# Nanobody mutations against an archaeal photosystem reaction center subunit H

The target is photosystem reaction center subunit H, from Archaea.

Target sequence: MIKMLDEISRFSNMQVYTNQGVQLGTVENVVLDVTNSKVDALYISGTNPILVEDSVNLNVPYRWIQAVGDIIILKYFPGKVALKKETEEKVEEE

Starting nanobody, numbered sequentially along the chain: EVQLVESGGGLVQPGGSLRLSCAASGRTYSIKFMGWFRQAPGQEREFVALIRWNSGRTDYSDSAKGRFTISRDNAKNTVYLQMNSLKPEDTGVYFCAARVPGDPKKLYWGQGTQVTVSS

Predicted structure:
Amino acid sequence: MIKMLDEISRFSNMQVYTNQGVQLGTVENVVLDVTNSKVDALYISGTNPILVEDSVNLNVPYRWIQAVGDIIILKYFPGKVALKKETEEKVEEE
Amino acid sequence: EVQLVESGGGLVQPGGSLRLSCAASGRTYSIKFMGWFRQAPGQEREFVALIRWNSGRTDYSDSAKGRFTISRDNAKNTVYLQMNSLKPEDTGVYFCAARVPGDPKKLYWGQGTQVTVSS
């Protein structure tokens, strides 16, 4: 198993792409779970209106990330995020 | 600014192997990464593999791990995808993609090369 270690500041301004290679947006900040000493989510701004209604900012759970380097690729993203009280990404539901 | 040309696709039997190539031309001196995506008929395009140009570090989708290997030749600005143990579900058009400095929303894409895995 390969452990990836990096500085939080390096995530800022990384471009984020969906599993389909569509640009989602840019990392503005990193959300930490300080109790468990881990990254909880990435806060994404400049979101692509094709994927995110009204280009609202999103928190993307870190567990959705497939690859991190000088860009980020997600392994999952719901096909389109509609505005519904956007305090986090929630398409779910139904 | 950057043009990508894939080659190496074709028809192969299950269990067989293919090696895809993607040659980059144009303003290639600042490639950040190159990679492969694929699209089966009726499906969304999906990530397959990525190689970071300077470091050579690679990442793979879960479906590619253990069967596919991405590699590069910096002198030729070419990336390769060695595909082994091919399955019918690997059938699709394989697209090369590249990131260069400039517009952060833009990946450059090739035209694609068809891979068909069938008896």

All structures here are computed, not measured, as is every verdict on whether a mutation strengthens, weakens or maintains binding.

1. Q: What does D59Y+P104V+L107P do to the starting binder? A: The predicted effect is negative, and the starting design remains the baseline. In that design, CDR2 Asp59 rests against target Ala67, CDR3 Pro104 grazes the target, and CDR3 Leu107 lies on target Tyr17 and Gly21. The variant has no reliable pose. Proline at 107 could distort the loop, but the three mutations cannot be judged separately.

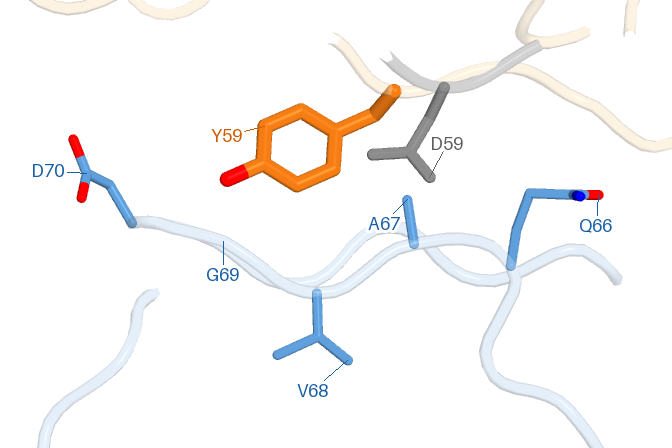
D59Y beside target residues Gln66 to Asp70, with the old side chain gray, the new one orange and the target's residues blue. The close-ups each come from a single predicted structure, whose polar contacts are dashed; the text counts only contacts that most of the models share.

2. Q: How does R52T, in CDR2, fare? A: It is expected to help and becomes the baseline. Arg52 hydrogen-bonds to the backbone of target Val68 and leans on Gly69, whereas Thr52 sits against target Asp70. A compact polar side chain may fit this target loop better than a long, flexible one, even at the price of a hydrogen bond.

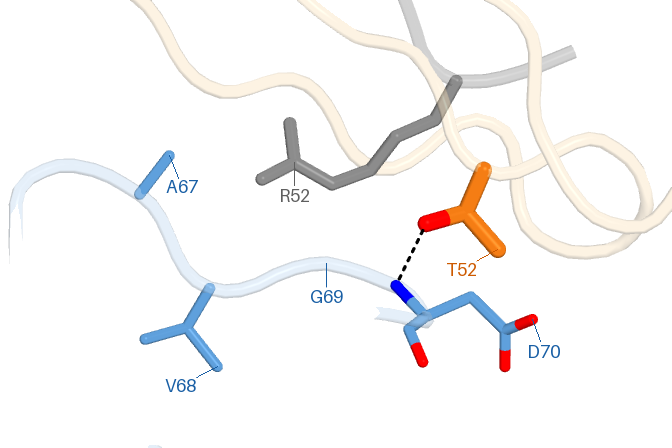
R52T with target Ala67, Val68, Gly69 and Asp70.

3. Q: What follows from R57S+P104K? A: This design comes out ahead in the prediction and is carried forward. CDR2 Arg57 forms a salt bridge with target Asp6 but also lies near the like-charged Arg10. CDR3 Pro104 meets target Gln15, and its backbone hydrogen-bonds to Tyr17. Neither replacement keeps a steady contact. Instead, binder Lys105 takes over the role of Pro104, and binder Arg99 gains a hydrogen bond to target Tyr17. Relieved repulsion or a resettled CDR3 could account for the gain.

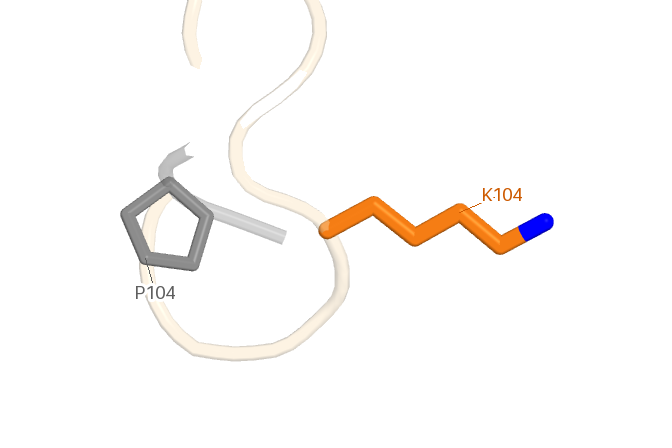
P104K, with the two designs overlaid and no target residue close enough to draw.

4. Q: What is the effect of R99K+K105F+L107Q, all in CDR3? A: It is computed to be favorable, giving a new baseline. Lys99 hydrogen-bonds to target Gln23, where Arg99 bonds to Tyr17. Phe105 gives up the lysine's contacts with target Gln15 and Tyr17, stays on Gln23 and reaches Thr47, Asn48 and Pro49, a loop that plausibly suits a broad, nonpolar ring. Gln107 keeps target Tyr17 but leaves Gly21.

The pose also shifts. Binder Phe33 gains target Tyr17, the backbone of binder Arg45 bonds to target Gln20, and binder Phe47 moves from target Gln66 and Ala67 toward Asn19. Binder Asp59 loses a bond to the target Val68 backbone. No single mutation can claim the credit.

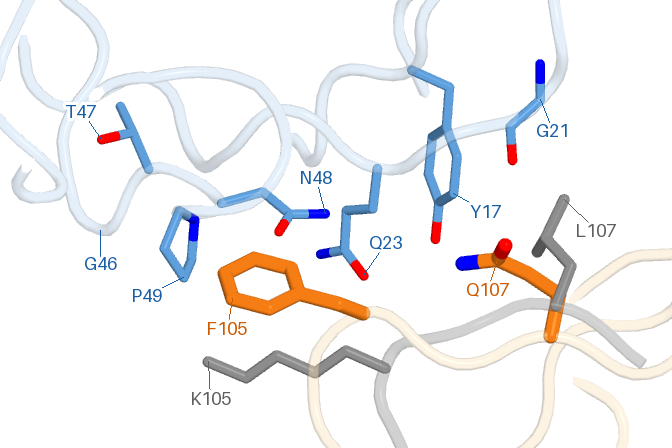
K105F+L107Q, with the two designs overlaid, near target Tyr17, Gln23 and Thr47 to Pro49.

5. Q: How does F33Y+F105M compare with the baseline? A: It is expected to be a much weaker binder and is set aside. CDR1 Phe33 nestles against target Tyr17 and Ile71, while CDR3 Phe105 covers target Gln23 and Thr47 to Pro49. No trustworthy pose emerges for the variant. The added hydroxyl may fit poorly at 33, or methionine may be a poor substitute for the flat ring at 105.

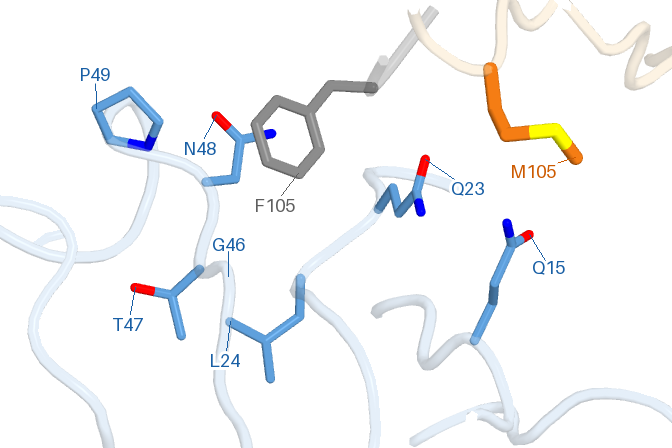
F105M, with the two designs overlaid, near target Gln23 and Thr47 to Pro49.

6. Q: What does D59S+K99Q+Q107W do? A: The predicted effect is strongly negative, so the baseline stays. In CDR2, Ser59 only brushes target Ala67, which Asp59 rests against. In CDR3, Gln99 trades the lysine's hydrogen bond to target Gln23 for bonds to Gln15 and Tyr17. Trp107 stays on target Tyr17 and adds a bond to the Gly21 backbone. Elsewhere, binder Phe33 moves from target Tyr17 to Asp70, binder Leu50 leaves target Ile73, and binder Arg45 loses its backbone bond to target Gln20. The new hydrogen bonds apparently do not make up for this disturbance.

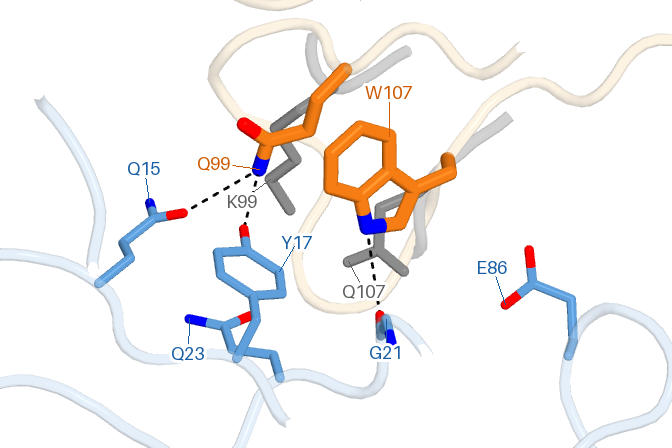
Q107W+K99Q with target Gln15, Tyr17, Gly21 and Gln23.

7. Q: How does S57L+K104Y fare? A: It falls far behind in the prediction and is not kept. CDR2 Ser57 only skims target Asp70, and CDR3 Lys104 only skims target Gln23. With bulky, less polar residues at both sites, the binder cannot be placed with confidence. Such faint contacts do not explain so large a loss.

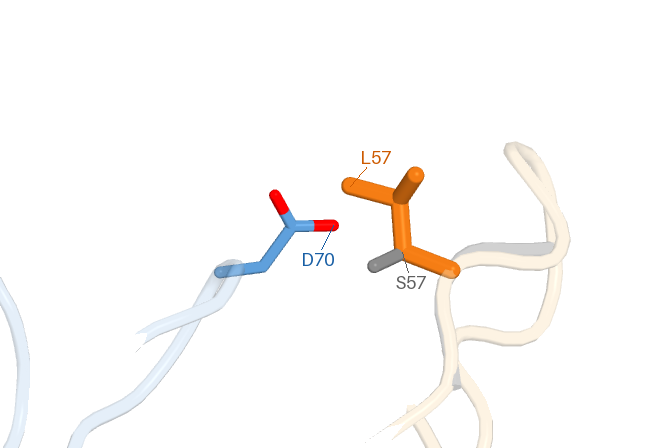
S57L, with the two designs overlaid, beside target Asp70.

8. Q: What does Y29F, in CDR1, do? A: The predicted effect is essentially neutral, and the baseline is unchanged. Neither Tyr29 nor Phe29 makes lasting contact with the target, so the hydroxyl appears to have no role at the interface.

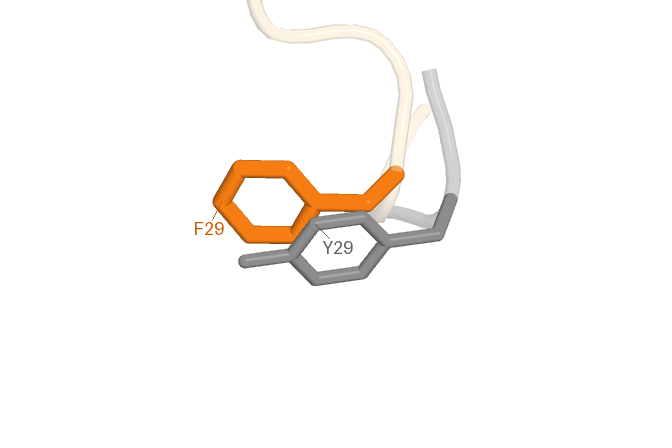
Y29F, with no target residue close enough to draw.

9. Q: What comes of S55N+D59E, both in CDR2? A: Predicted binding is about the same, so the baseline stands. Asn55 preserves the hydrogen bond from Ser55 to target Asp70. The longer Glu59 leaves target Ala67, lies along Gly69 and Ile71, and hydrogen-bonds to the backbone from Gly69 to Ile71. A richer set of contacts does not necessarily bring a better prediction.

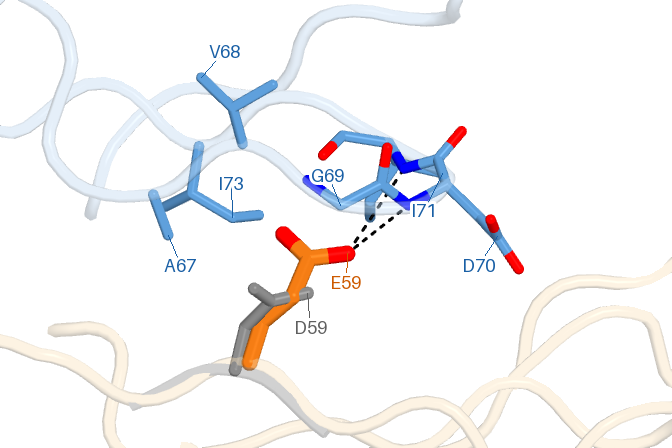
D59E with target Ala67 to Ile71 and Ile73.

10. Q: What is the effect of F33R, in CDR1? A: It is computed to be highly unfavorable and is dropped. Phe33 lies against target Tyr17 and Ile71, and with arginine there the binder has no dependable pose. This mutation stands alone, so the loss belongs to position 33. A charged, flexible chain probably cannot replace a ring against this aromatic and aliphatic surface.

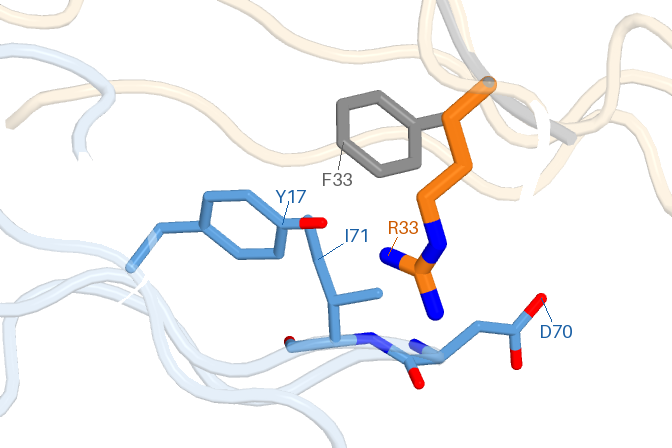
F33R, with the two designs overlaid, near target Tyr17, Asp70 and Ile71.

11. Q: How does G102D, in CDR3, compare? A: It comes out about level in the prediction and is not adopted. Neither Gly102 nor Asp102 engages the target steadily, which is probably why the added side chain and charge matter so little.

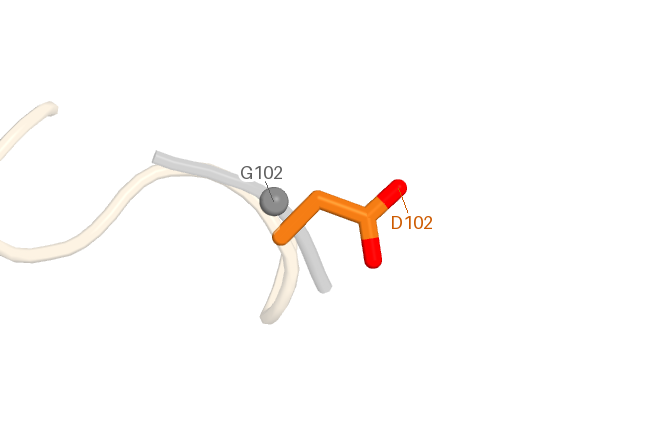
G102D, with no target residue near enough to be shown.

12. Q: What does K32F+D103Q do? A: This design is expected to be a stronger binder and becomes the baseline. CDR1 Lys32 has no stable contact, but Phe32 settles against target Gln15 and Ile71, extending the nonpolar cover that binder Phe33 gives Ile71. In CDR3, neither Asp103 nor Gln103 holds a contact. The new ring is the more visible explanation, although removing the charge at 103 may also contribute.

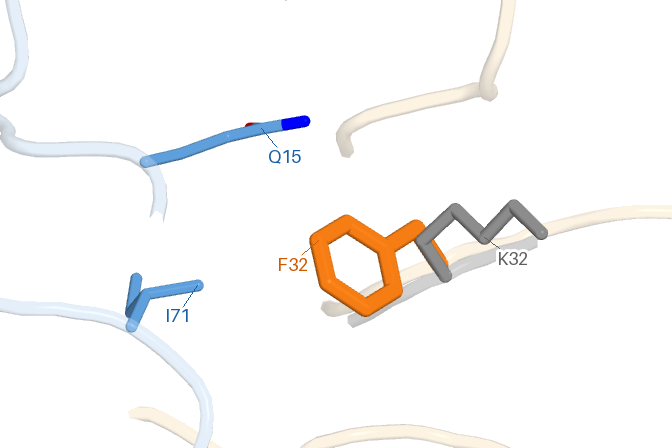
K32F with target Gln15 and Ile71.

13. Q: How does S55R+D59K, in CDR2, fare? A: It is expected to hurt badly, and the baseline holds. Arg55 replaces the serine's hydrogen bond to target Asp70 with a salt bridge and close contact. Lys59 keeps the aspartate's contact with target Ala67 and adds Val68. These contacts look reasonable and do not explain the loss, so a modelled salt bridge is no guarantee of a gain.

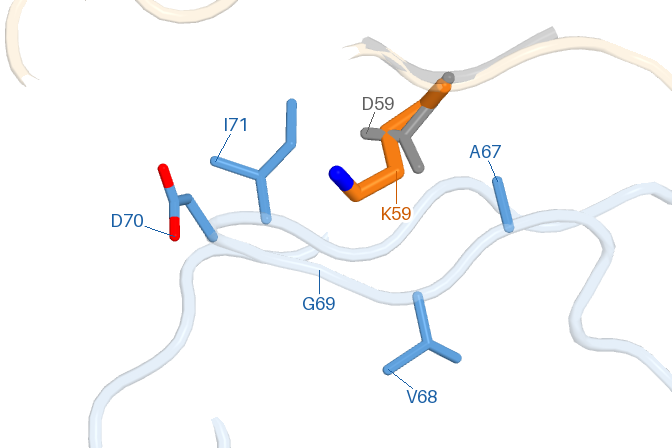
D59K with target residues Ala67 to Ile71.

14. Q: What follows from S57H+F105H? A: The predicted effect is sharply negative, and neither mutation is retained. CDR2 Ser57 hardly reaches target Asp70. CDR3 Phe105 spreads over target Gln23 and Thr47 to Pro49, and its backbone hydrogen-bonds to Gln23. The variant yields no convincing pose. Histidine may be too small and polar at 105, but, like the earlier leucine, it also adds bulk at 57.

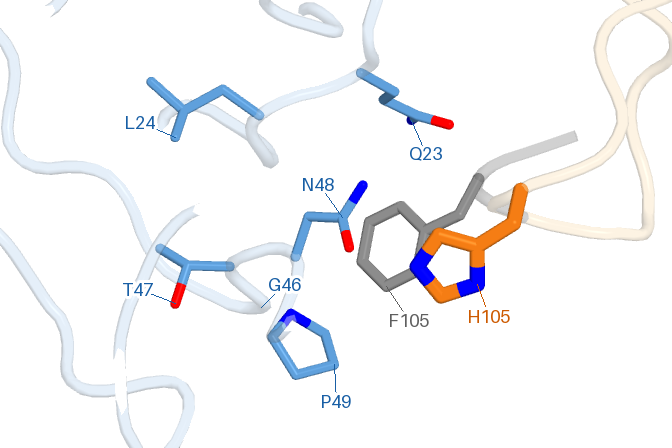
F105H, with the two designs overlaid, near target Gln23 and Thr47 to Pro49.

15. Q: What is the effect of F32Y+L50I+K99L? A: The design is expected to be a far weaker binder, so the baseline remains. CDR1 Tyr32 loses the phenylalanine's hold on target Gln15 and Ile71. CDR2 Ile50 keeps target Ile71 but not Ile73. CDR3 Leu99 cannot make the lysine's hydrogen bond to target Gln23 and lies against Tyr17 instead.

Binder Phe33 and Gln107 both leave target Tyr17, and binder Arg45 loses its backbone bond to target Gln20. The pattern resembles design 6, which also replaces Lys99. That suggests the lysine helps maintain the pose, though neither design isolates it.

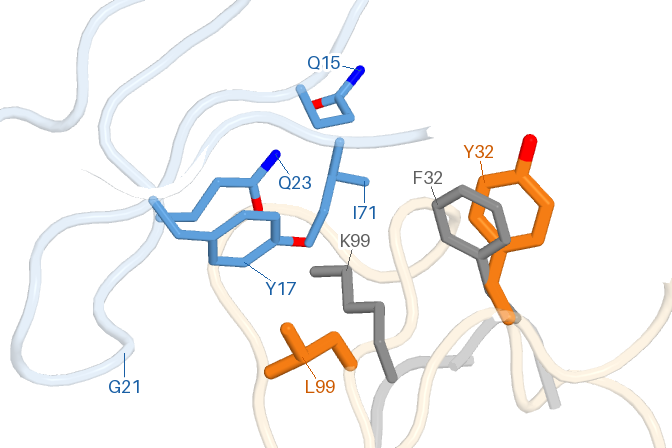
K99L+F32Y with target Gln15, Tyr17, Gln23 and Ile71.

16. Q: How does F32R+S55L+K104S compare? A: It is computed to be very unfavorable and is discarded. The mutations remove the CDR1 ring from target Gln15 and Ile71, the CDR2 hydroxyl that bonds to target Asp70, and a CDR3 lysine that merely grazes target Gln23 and Gly46. The resulting pose is too uncertain to interpret. The first two losses seem the likelier causes.

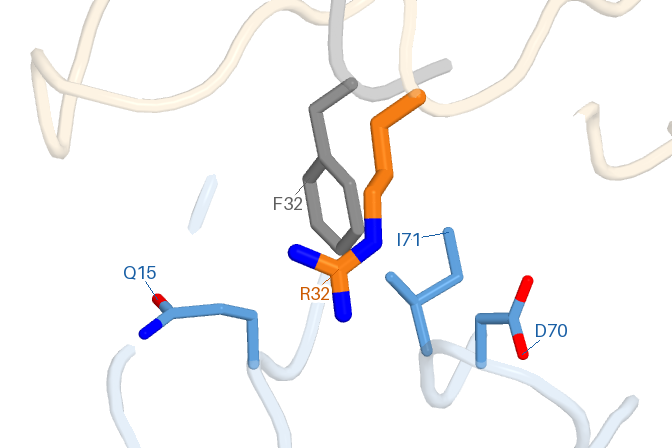
F32R with target Gln15, Asp70 and Ile71.

17. Q: What does T52K+Q107T do? A: It comes out far behind in the prediction and leaves the baseline in place. CDR2 Lys52 still touches target Asp70 but loses the threonine's hydrogen bond and forms no salt bridge. CDR3 Thr107, shorter than glutamine, leaves target Tyr17 and only brushes Gly21. Either could be responsible, though the result agrees with design 2 in favoring threonine over a long, basic residue at 52.

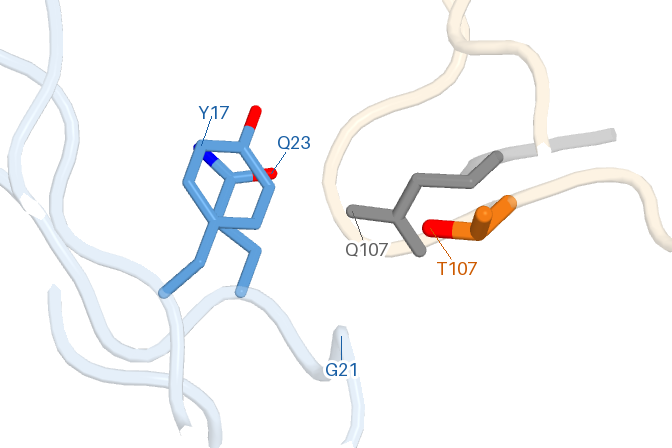
Q107T with target Tyr17, Gly21 and Gln23.

The best design overall is design 12, which carries K32F+R52T+R57S+R99K+D103Q+P104K+K105F+L107Q. It is expected to be a much stronger binder than the start, and its interface is modelled with confidence.

Final sequence: EVQLVESGGGLVQPGGSLRLSCAASGRTYSIFFMGWFRQAPGQEREFVALITWNSGSTDYSDSAKGRFTISRDNAKNTVYLQMNSLKPEDTGVYFCAAKVPGQKFKQYWGQGTQVTVSS

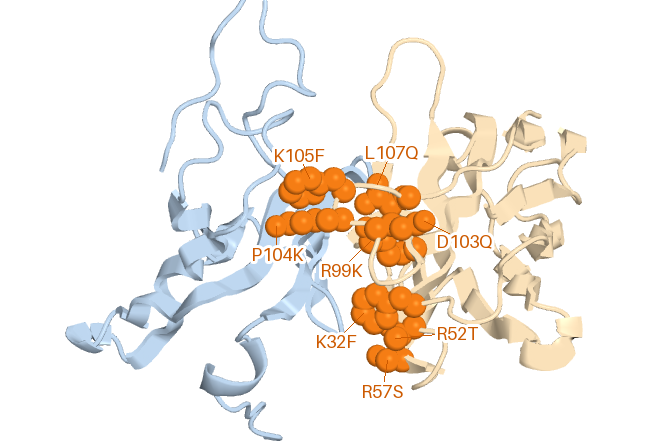
The whole final complex, with the target pale blue, the binder pale orange and the side chains that differ from the start as orange spheres.

What does this target want from a binder? The predictions favor nonpolar cover for target Tyr17, Ile71 and Ile73, supplied by binder Phe32, Phe33 and Leu50. They also favor Phe105 against target Gln23 and Thr47 to Pro49, with Lys99 bonding to Gln23 and Gln107 resting on Tyr17. Near target Asp70, they favor small hydrogen-bonding side chains: threonine at 52 and serine or asparagine at 55. An acidic residue at 59 is accepted at either length.

The binder's framework, never mutated here, carries much of the remaining interface. Phe37, Glu44, Arg45, Phe47 and Trp109 surround the target's Asn19 to Gly21 turn, and the Asp62 backbone bonds to target Gln66.

The predictions disfavor arginine at 33 and at 52, each compared in isolation. Less certainly, because other mutations accompany them, they disfavor replacing Phe32, Lys99 or Phe105, adding bulk at 57, and placing basic residues at 55 and 59 together. The changes tried at 29 and 102, which have no steady target contact, make little predicted difference.